# Side-chain replacements in a minibinder against a cyanobacterial aspartate kinase

The target, an aspartate kinase from an unclassified member of the Cyanobacteriota, or possibly one domain of it, had the sequence: MSLIIQKYDQAYLESVEKIRTVASHICQTVKAGNSVVVVAPVMAEMTARWIGFADEISTNSYLRERNMIIAAGEQVAIALLSMALQELGQPAISLTNYQIGIITEAEYMDPLSLNIQTERIERYLNEEKVVVLTDFHNLTTTENIEIWPLEQGVIDASTDAFIIALSAKLQANHCEIYTDKCGLFTAYPQILPNIRL

The starting design, an 82-residue minibinder, had the sequence: DEEDENEERYEKFEEVYEKFKKKYKKIDEEADDEESRKKRILLSQFFKQLIIWRAALKFGFPIDSSEVDELLEVQERFLEEN

Backbone model:
Amino acid sequence: MSLIIQKYDQAYLESVEKIRTVASHICQTVKAGNSVVVVAPVMAEMTARWIGFADEISTNSYLRERNMIIAAGEQVAIALLSMALQELGQPAISLTNYQIGIITEAEYMDPLSLNIQTERIERYLNEEKVVVLTDFHNLTTTENIEIWPLEQGVIDASTDAFIIALSAKLQANHCEIYTDKCGLFTAYPQILPNIRL
Amino acid sequence: DEEDENEERYEKFEEVYEKFKKKYKKIDEEADDEESRKKRILLSQFFKQLIIWRAALKFGFPIDSSEVDELLEVQERFLEEN
Repeated sequence: MSLIIQKYDQAYLESVEKIRTVASHICQTVKAGNSVVVVAPVMAEMTARWIGFADEISTNSYLRERNMIIAAGEQVAIALLSMALQELGQPAISLTNYQIGIITEAEYMDPLSLNIQTERIERYLNEEKVVVLTDFHNLTTTENIEIWPLEQGVIDASTDAFIIALSAKLQANHCEIYTDKCGLFTAYPQILPNIRL
Repeated sequence: DEEDENEERYEKFEEVYEKFKKKYKKIDEEADDEESRKKRILLSQFFKQLIIWRAALKFGFPIDSSEVDELLEVQERFLEEN
């Protein structure tokens, strides 16, 4: 059985209807004889509304607490996608960074230093479940989060590096990245031969 | 052989990556003024490339070695000038 890792950009999960479309596409990938691990983005519009509440409370950064809000948005996205898959009859499970044993003590996110517990992911794949994972941000596994204003480009690159590491550790047959950004594929076209926009 | 050359490239890449990480982290700890923001943006443009290519090299993904060598040369020059 072939293993495919699919990563979806924010544009693909901004509404319930888009979530259903992505779930249907994943089901088709499974029906084609593949196991699937999905890396889902945060629901940006909803999370931006919650960040707006933080802005109403204070103009100060409070970066640790704002990162907690972003992390909640990531958890919502994977939960909703897992529900949509199961409504289509496809067994699925969502797992947060904590639930797959990613514990970062680093002051800066280093995707290659992450301790990814592939055993749990592999167990659910063997149960014929689609595994739905969050994007990896170095956001909040300790009480003393280093305050770090991350540039969006560094965040995107760190997520891509995580996908490369995850693909290698799971021995995935290939990775599919679904994005509306054309420039992303020029960074590592050999890794992502089946990218569809 | 080519496998030994790629391992040597990875080790060199690790050294450059660590230097950029330390420099990026140091600027990130500076005051939040316009000059510091400009430095962070400039460094982030170079750091993004290092993050992705370091992962590709580590896990043995097929890459064009001439592109890696060019990237390393540009990154090392940037570190010397900044």

The site combined a largely nonpolar helical surface, including target Leu112, Ala157, Ala161 and Ile164, with loops carrying Tyr108, Asp110 and the stretch from Trp148 to Glu151. The binder faced it with helices 1 and 2 and the loop after helix 2. Throughout, residues numbered above 100 belong to the target and the others to the binder.

All structures, and all judgments of whether binding rose, fell or held, were computed rather than measured.

## The Pro149 loop and the Ile164 surface

Round 1 combined D28R and K58E. In the binder, Asp28 of helix 1 had rested against target Trp148 and Pro149, and Lys58 of helix 2 against Leu112. The sequence containing both replacements was predicted to bind more loosely, and the starting design remained the running best. No reliable pose emerged, so neither charge reversal could be singled out.

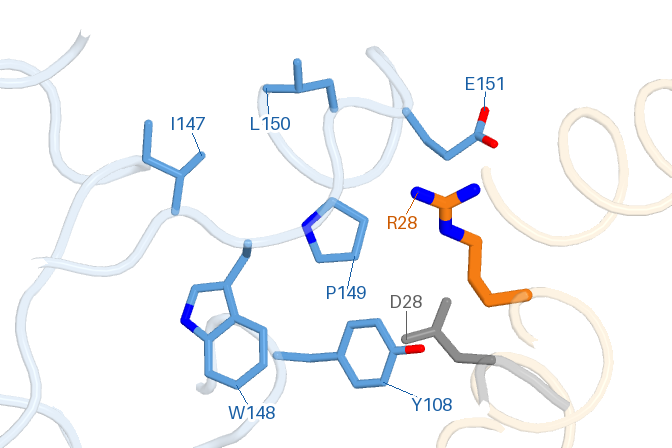
D28R near Trp148, Pro149 and Glu151, with the old side chain in gray, the new one in orange and the target's residues in blue. Throughout, dashed lines are the polar contacts of just the one model drawn; the text goes by what most predictions agree on, which may be fewer bonds.

Round 2 made A56L in helix 2, where alanine had only grazed target Ile164 and Ile191. The computed verdict on binding was favorable, and this became the running best. Leu56 settled against Ile164 and Ala187, probably covering nonpolar surface that a methyl group could hardly reach.

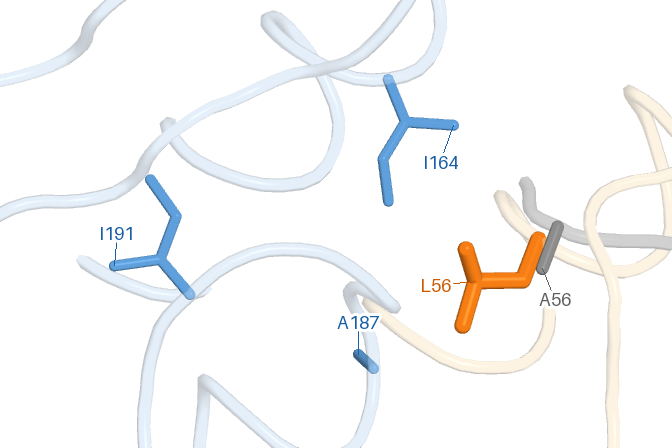
A56L beside target Ile164, Ala187 and Ile191.

Round 3 introduced R40F, A55M and L56M along helix 2. Arg40 had brushed target Glu151, Ala55 had lain against Ala161 and Ile164, and Leu56 against Ile164 and Ala187. With these replacements, the binder was expected to bind far worse, and they were discarded. The complex could not be modelled with confidence. Crowding at the closely fitted position 55 was one possible cause, but it was not tested alone.

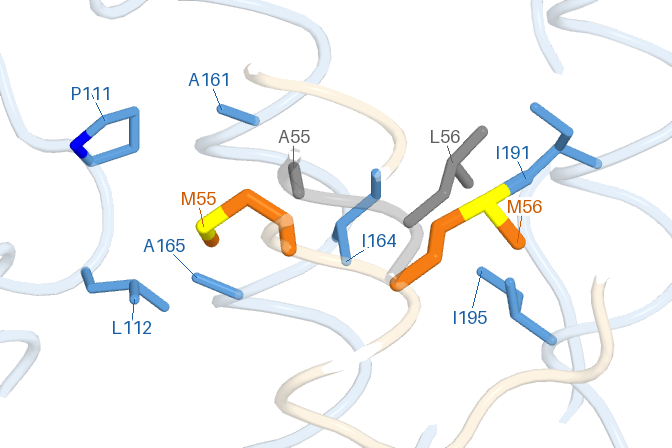
A55M and L56M among target Leu112, Ala161, Ile164 and Ile191.

Round 4 paired D28V with I52V. Asp28 had touched target Pro149, and Ile52, in helix 2, had touched Ala157 and Asp160. The predicted effect on binding, judged against the running best, was an improvement, and both were carried forward. Val28 stayed on Pro149, while Val52 met Ala157 and Leu184. Arg40 gained a salt bridge to Glu151 and Ala55 reached Leu112, although Leu56 left Ala187 and Glu29 approached the like-charged Glu146. A nonpolar partner for the proline or a closer seating of helix 2 may have been responsible.

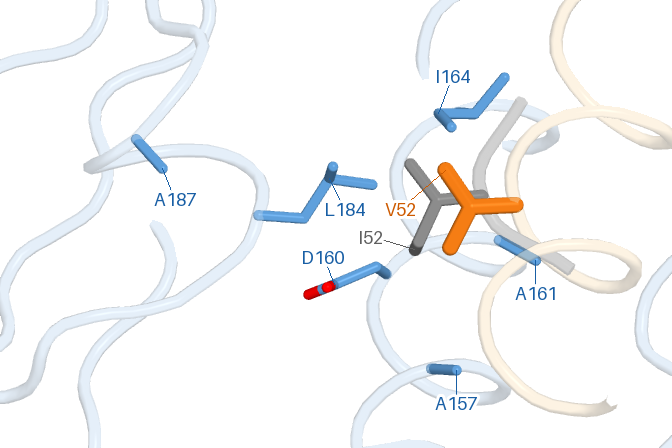
I52V near target Ala157, Asp160 and Leu184.

## Helix 2 and the loop that follows it

Round 5 brought together Y17M, F59G and F61R. Tyr17, in helix 1, had made only a glancing contact with target Asp110. Phe59, at the end of helix 2, had covered Leu112, Ala165, Ala168 and Lys169, and Phe61, in the loop, had touched Ile164 and Leu192. Predicted affinity fell sharply, and the variant was dropped. No dependable pose was found. Removing two rings from a mostly nonpolar patch was a plausible cause, though the replacements were not separated.

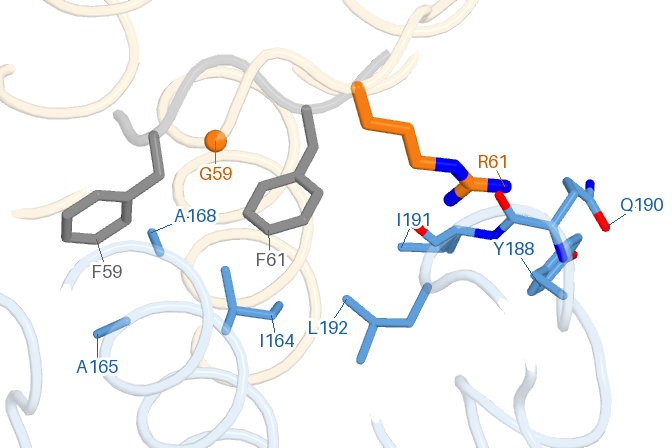
F61R and F59G, laid onto the earlier design's pose, near target Ile164, Ala165, Ala168 and Leu192.

Round 6 tested I51Y in the middle of helix 2, where isoleucine had sat on target Ala157. The tyrosine variant was predicted to bind more loosely and was set aside. Tyr51 spread across Val154, Ala157 and Ser158, but Val52 lost Ala157, Ala55 lost Leu112, and Tyr24 lost a hydrogen bond to the Glu151 backbone. The new shape seemed to gain its contacts at its neighbors' expense.

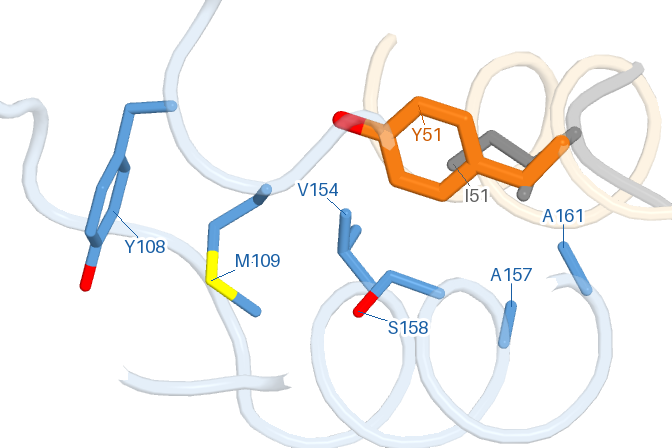
I51Y beside target Val154, Ala157 and Ser158.

Round 7 made F59Y alone, at the ring lying over target Leu112, Ala165, Ala168 and Lys169. Here the computed verdict was neutral, and the running best stood. Tyr59 kept the same partners, suggesting that the hydroxyl was tolerated but added little.

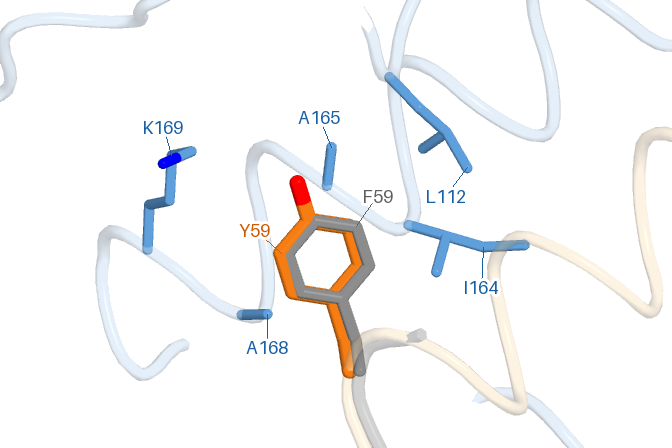
F59Y near target Leu112, Ala165, Ala168 and Lys169.

## The charged margins and the central helical face

Round 8 combined K21R, R40N and R54K. Lys21 of helix 1 had formed a salt bridge with target Glu107, and Arg40 one with Glu151. Arg54 of helix 2 had paired with Asp110 while leaning on Leu112. Once these replacements were made, the binder was expected to bind much worse, and none was kept. The pose shifted: Arg21 lay against Tyr108, Asn40 had no stable partner, and Lys25 lost a salt bridge to Glu146. Lys54 preserved both of its predecessor's contacts, so the broken charge pairs elsewhere seemed the likelier cause.

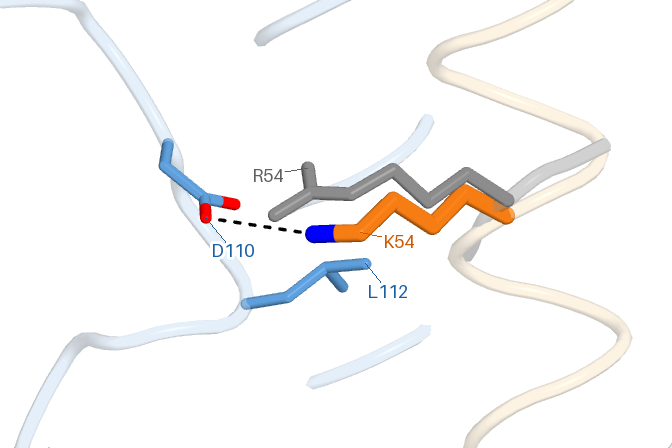
R54K beside target Asp110 and Leu112.

Round 9 introduced V28I, K48Q and I51V. Val28 had touched target Pro149, Lys48 of helix 2 had touched Gly153, and Ile51 had touched Ala157. The modelled effect was a reduction in binding, leaving the running best unchanged. Ile28 moved to Trp148, Gln48 extended onto Val154 and Ala157, and Val51 stayed on Ala157. Lys25 took over the Glu107 salt bridge from Lys21, Ser44 gained a hydrogen bond to Glu151, and Tyr24 left Leu150. These mixed changes pointed to no single cause.

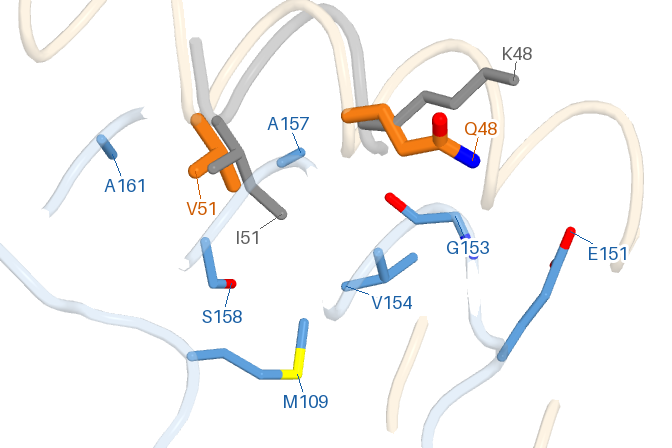
K48Q and I51V near target Gly153, Val154 and Ala157.

Round 10 made L56F, where leucine now touched target Ile164 and Ile191. Predicted affinity went down, and leucine was retained. Phe56 touched only Ile164. Although enlarging the original alanine had helped, a flat, rigid ring apparently suited this spot less well than a branched aliphatic chain.

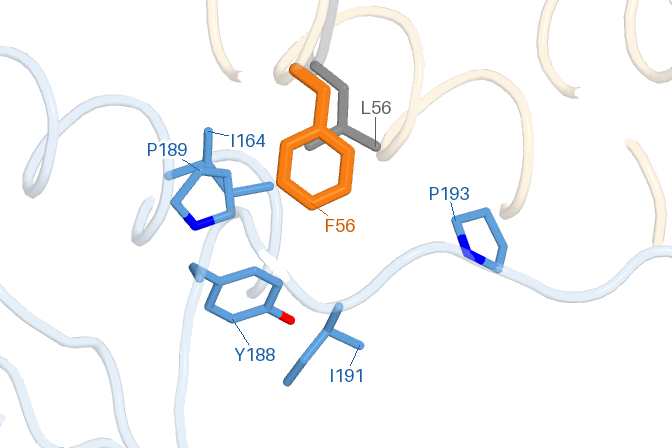
L56F near target Ile164, Tyr188 and Ile191.

Round 11 combined F59Y, F61Y and V68A. Phe59 had covered target Leu112, Ala165, Ala168 and Lys169, and Phe61 had met Ile164 and Leu192, while Val68, in helix 3, had no lasting target contact. This sequence was predicted to bind more tightly and became the running best. Tyr61 lay against Ile164, Ala168 and Ile191 and formed a hydrogen bond to the Ala168 backbone. Tyr59 gave up Leu112, Ala68 remained clear of the target, and Tyr17 settled on Asp110. Since F59Y alone had been neutral, the new hydrogen bond was an attractive explanation, but F61Y was never separated from V68A.

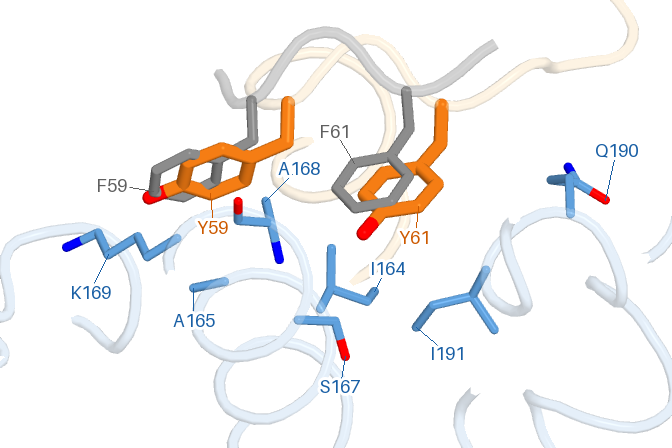
F59Y and F61Y near target Ile164, Ala168, Lys169 and Ile191.

Round 12 paired I41L with V52A in helix 2. Ile41 had rested on target Glu151, and Val52 on Ala157 and Leu184. The computed verdict was strongly unfavorable, and the pair was rejected. Leu41 kept its contact, whereas Ala52 held only Leu184. Alanine may have been too short to fill the space beside Ala157, although a cost from I41L could not be excluded.

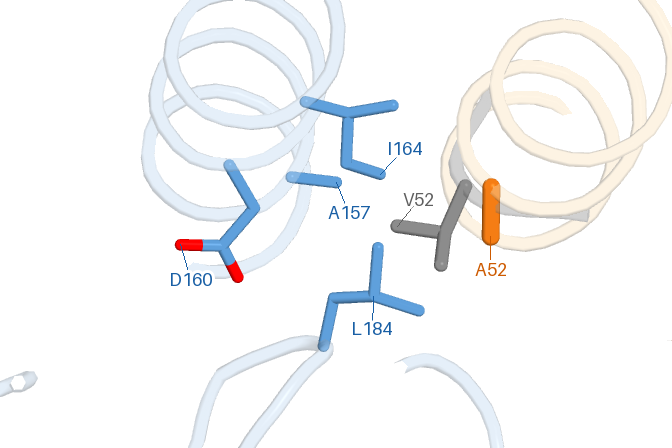
V52A near target Ala157, Asp160 and Leu184.

## Around Tyr108, Trp148 and Ala157

Round 13 introduced K21L, F47L and R54H. Lys21 had lain along target Tyr108 and Trp148, Phe47 of helix 2 had touched Tyr108 and Val154, and Arg54 had paired with Asp110 beside Leu112. With all three, the binder was expected to bind far worse, so the running best was kept. Leu21 retained both partners, but Leu47 lost Tyr108, and His54 kept Leu112 without the salt bridge. Histidine is short and mostly uncharged, and leucine lacks a ring to lay against tyrosine, so either loss could have contributed.

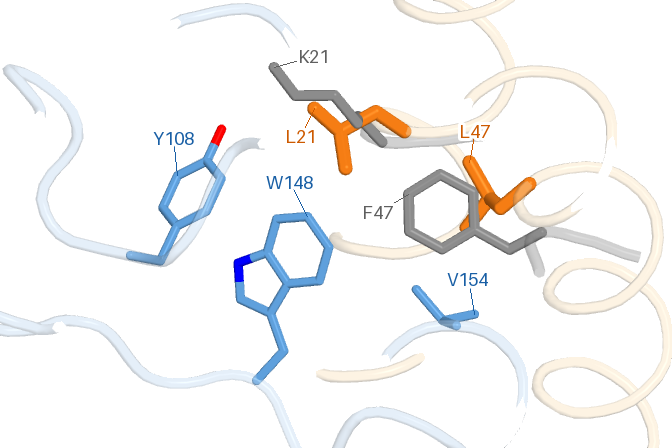
K21L and F47L near target Tyr108, Trp148 and Val154.

Round 14 made R40N alone. Arg40 had lain against target Pro149 and formed a salt bridge with Glu151. The predicted effect was a large reduction in binding, and arginine stayed. Asn40 found no steady partner, and Val28 lost Trp148. Lys48 picked up a salt bridge to Glu151, evidently without compensating. Position 40 therefore seemed to need both reach and positive charge, consistent with rounds 3 and 8.

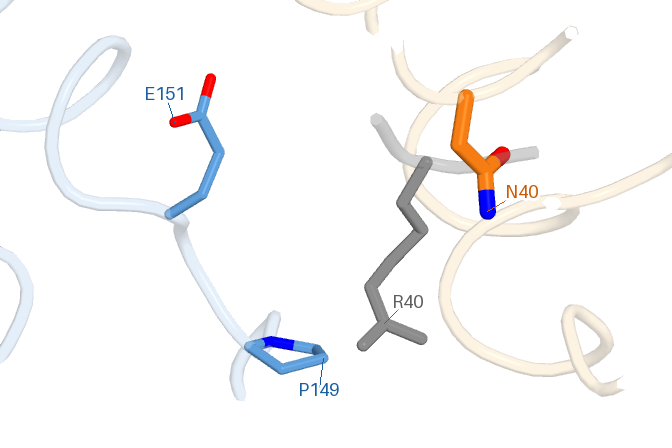
R40N beside target Pro149 and Glu151.

Round 15 tested K48L, where lysine had touched target Gly153. Computed affinity dropped steeply, and the replacement was discarded. Leu48 added Val154 and Ala157, but Lys21 and Val28 both lost Trp148. Glutamine had spread in the same way in round 9. Lysine's slender chain, or its charge near Glu151, may have suited this position better than broader contact did.

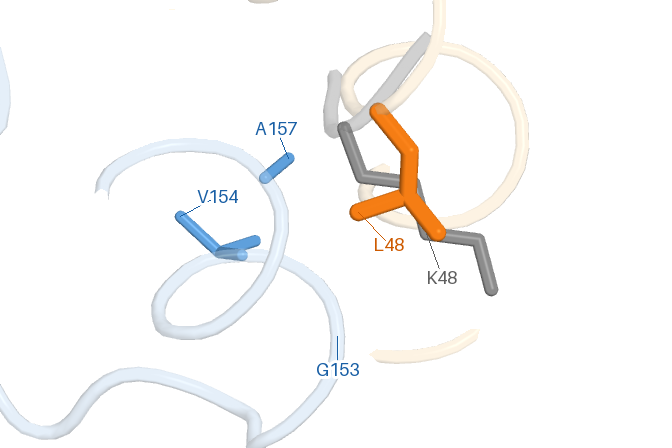
K48L near target Gly153, Val154 and Ala157.

Round 16 made Y24H in helix 1. Tyr24 had nestled against target Trp148 and Leu150, with a hydrogen bond to the Pro149 backbone. The histidine variant was predicted to bind far more loosely and was not kept. His24 touched Tyr108 instead, and Lys21 and Val28 again lost Trp148. The smaller ring probably could not span the distance to the backbone while covering the loop.

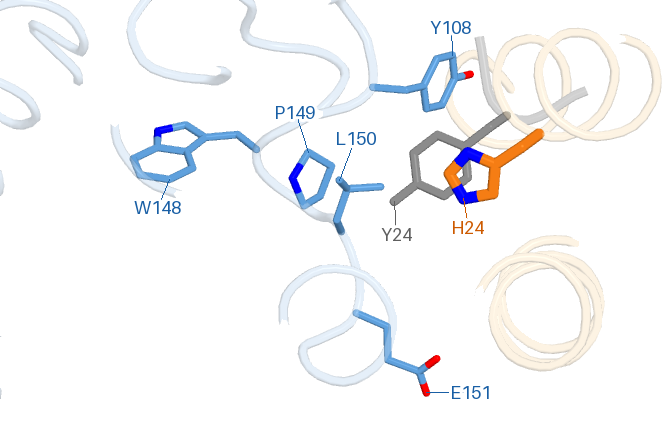
Y24H near target Tyr108, Trp148, Pro149 and Leu150.

Round 17 paired I51L with L56F. Ile51 had sat on target Ala157, and Leu56 on Ile164. The computed verdict was unfavorable, and neither was adopted. Leu51 added Ser158 and Phe56 added Ile191, but Val52 lost Ala157, Ala55 lost Leu112 and Val28 lost Trp148. The disturbance resembled that caused by I51Y, hinting at a shape requirement at position 51, although L56F had already been unfavorable alone.

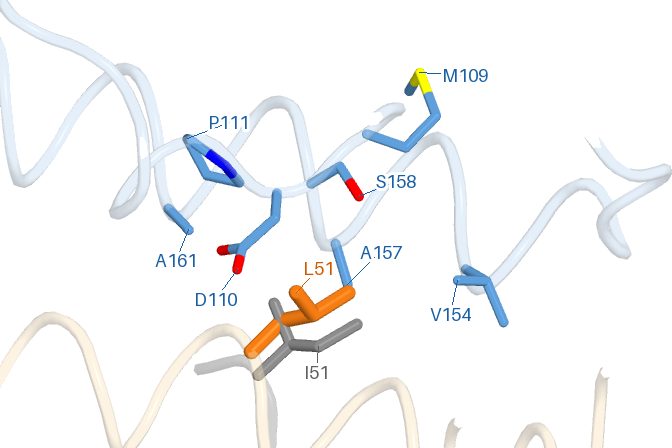
I51L near target Val154, Ala157 and Ser158.

## The interface as a whole

The best design overall came from round 11 and carried D28V, I52V, A56L, F59Y, F61Y and V68A. It was predicted to bind far better than the starting design, with a confidently modelled interface.

Its sequence was: DEEDENEERYEKFEEVYEKFKKKYKKIVEEADDEESRKKRILLSQFFKQLIVWRALLKYGYPIDSSEADELLEVQERFLEEN

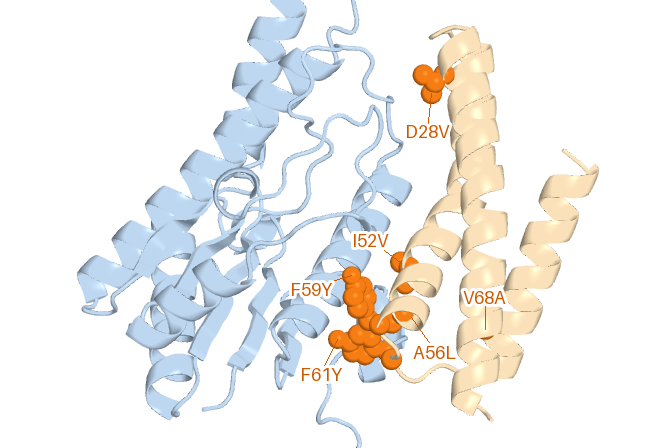
The whole final complex, with the target in pale blue, the binder in pale orange and the side chains that differ from the start as orange spheres.

At the target loop from Trp148 to Glu151, the predictions favored a tyrosine at binder position 24 reaching the backbone, an arginine at 40 pairing with Glu151, and a lysine at 48 over nearby Gly153. Single replacements supported all three. Combined replacements gave weaker support to valine at 28, phenylalanine at 47 against Tyr108, and a positive side chain at 54 for Asp110.

Across the surface from Ala157 to Ile164, the predictions favored closely fitted aliphatic residues: isoleucine at 51, leucine at 56 and, less certainly, valine at 52 and alanine at 55. Near Ala168 they favored aromatic rings, either phenylalanine or tyrosine at 59, and probably tyrosine at 61 for its backbone hydrogen bond.

The changes to avoid, by these predictions, were shortening the side chains at 24 and 40, exchanging Lys48 for leucine, placing rings at 51 or 56, and probably removing them from 59 and 61. Extra contact at one position was repeatedly a poor trade when other residues lost their hold on the target.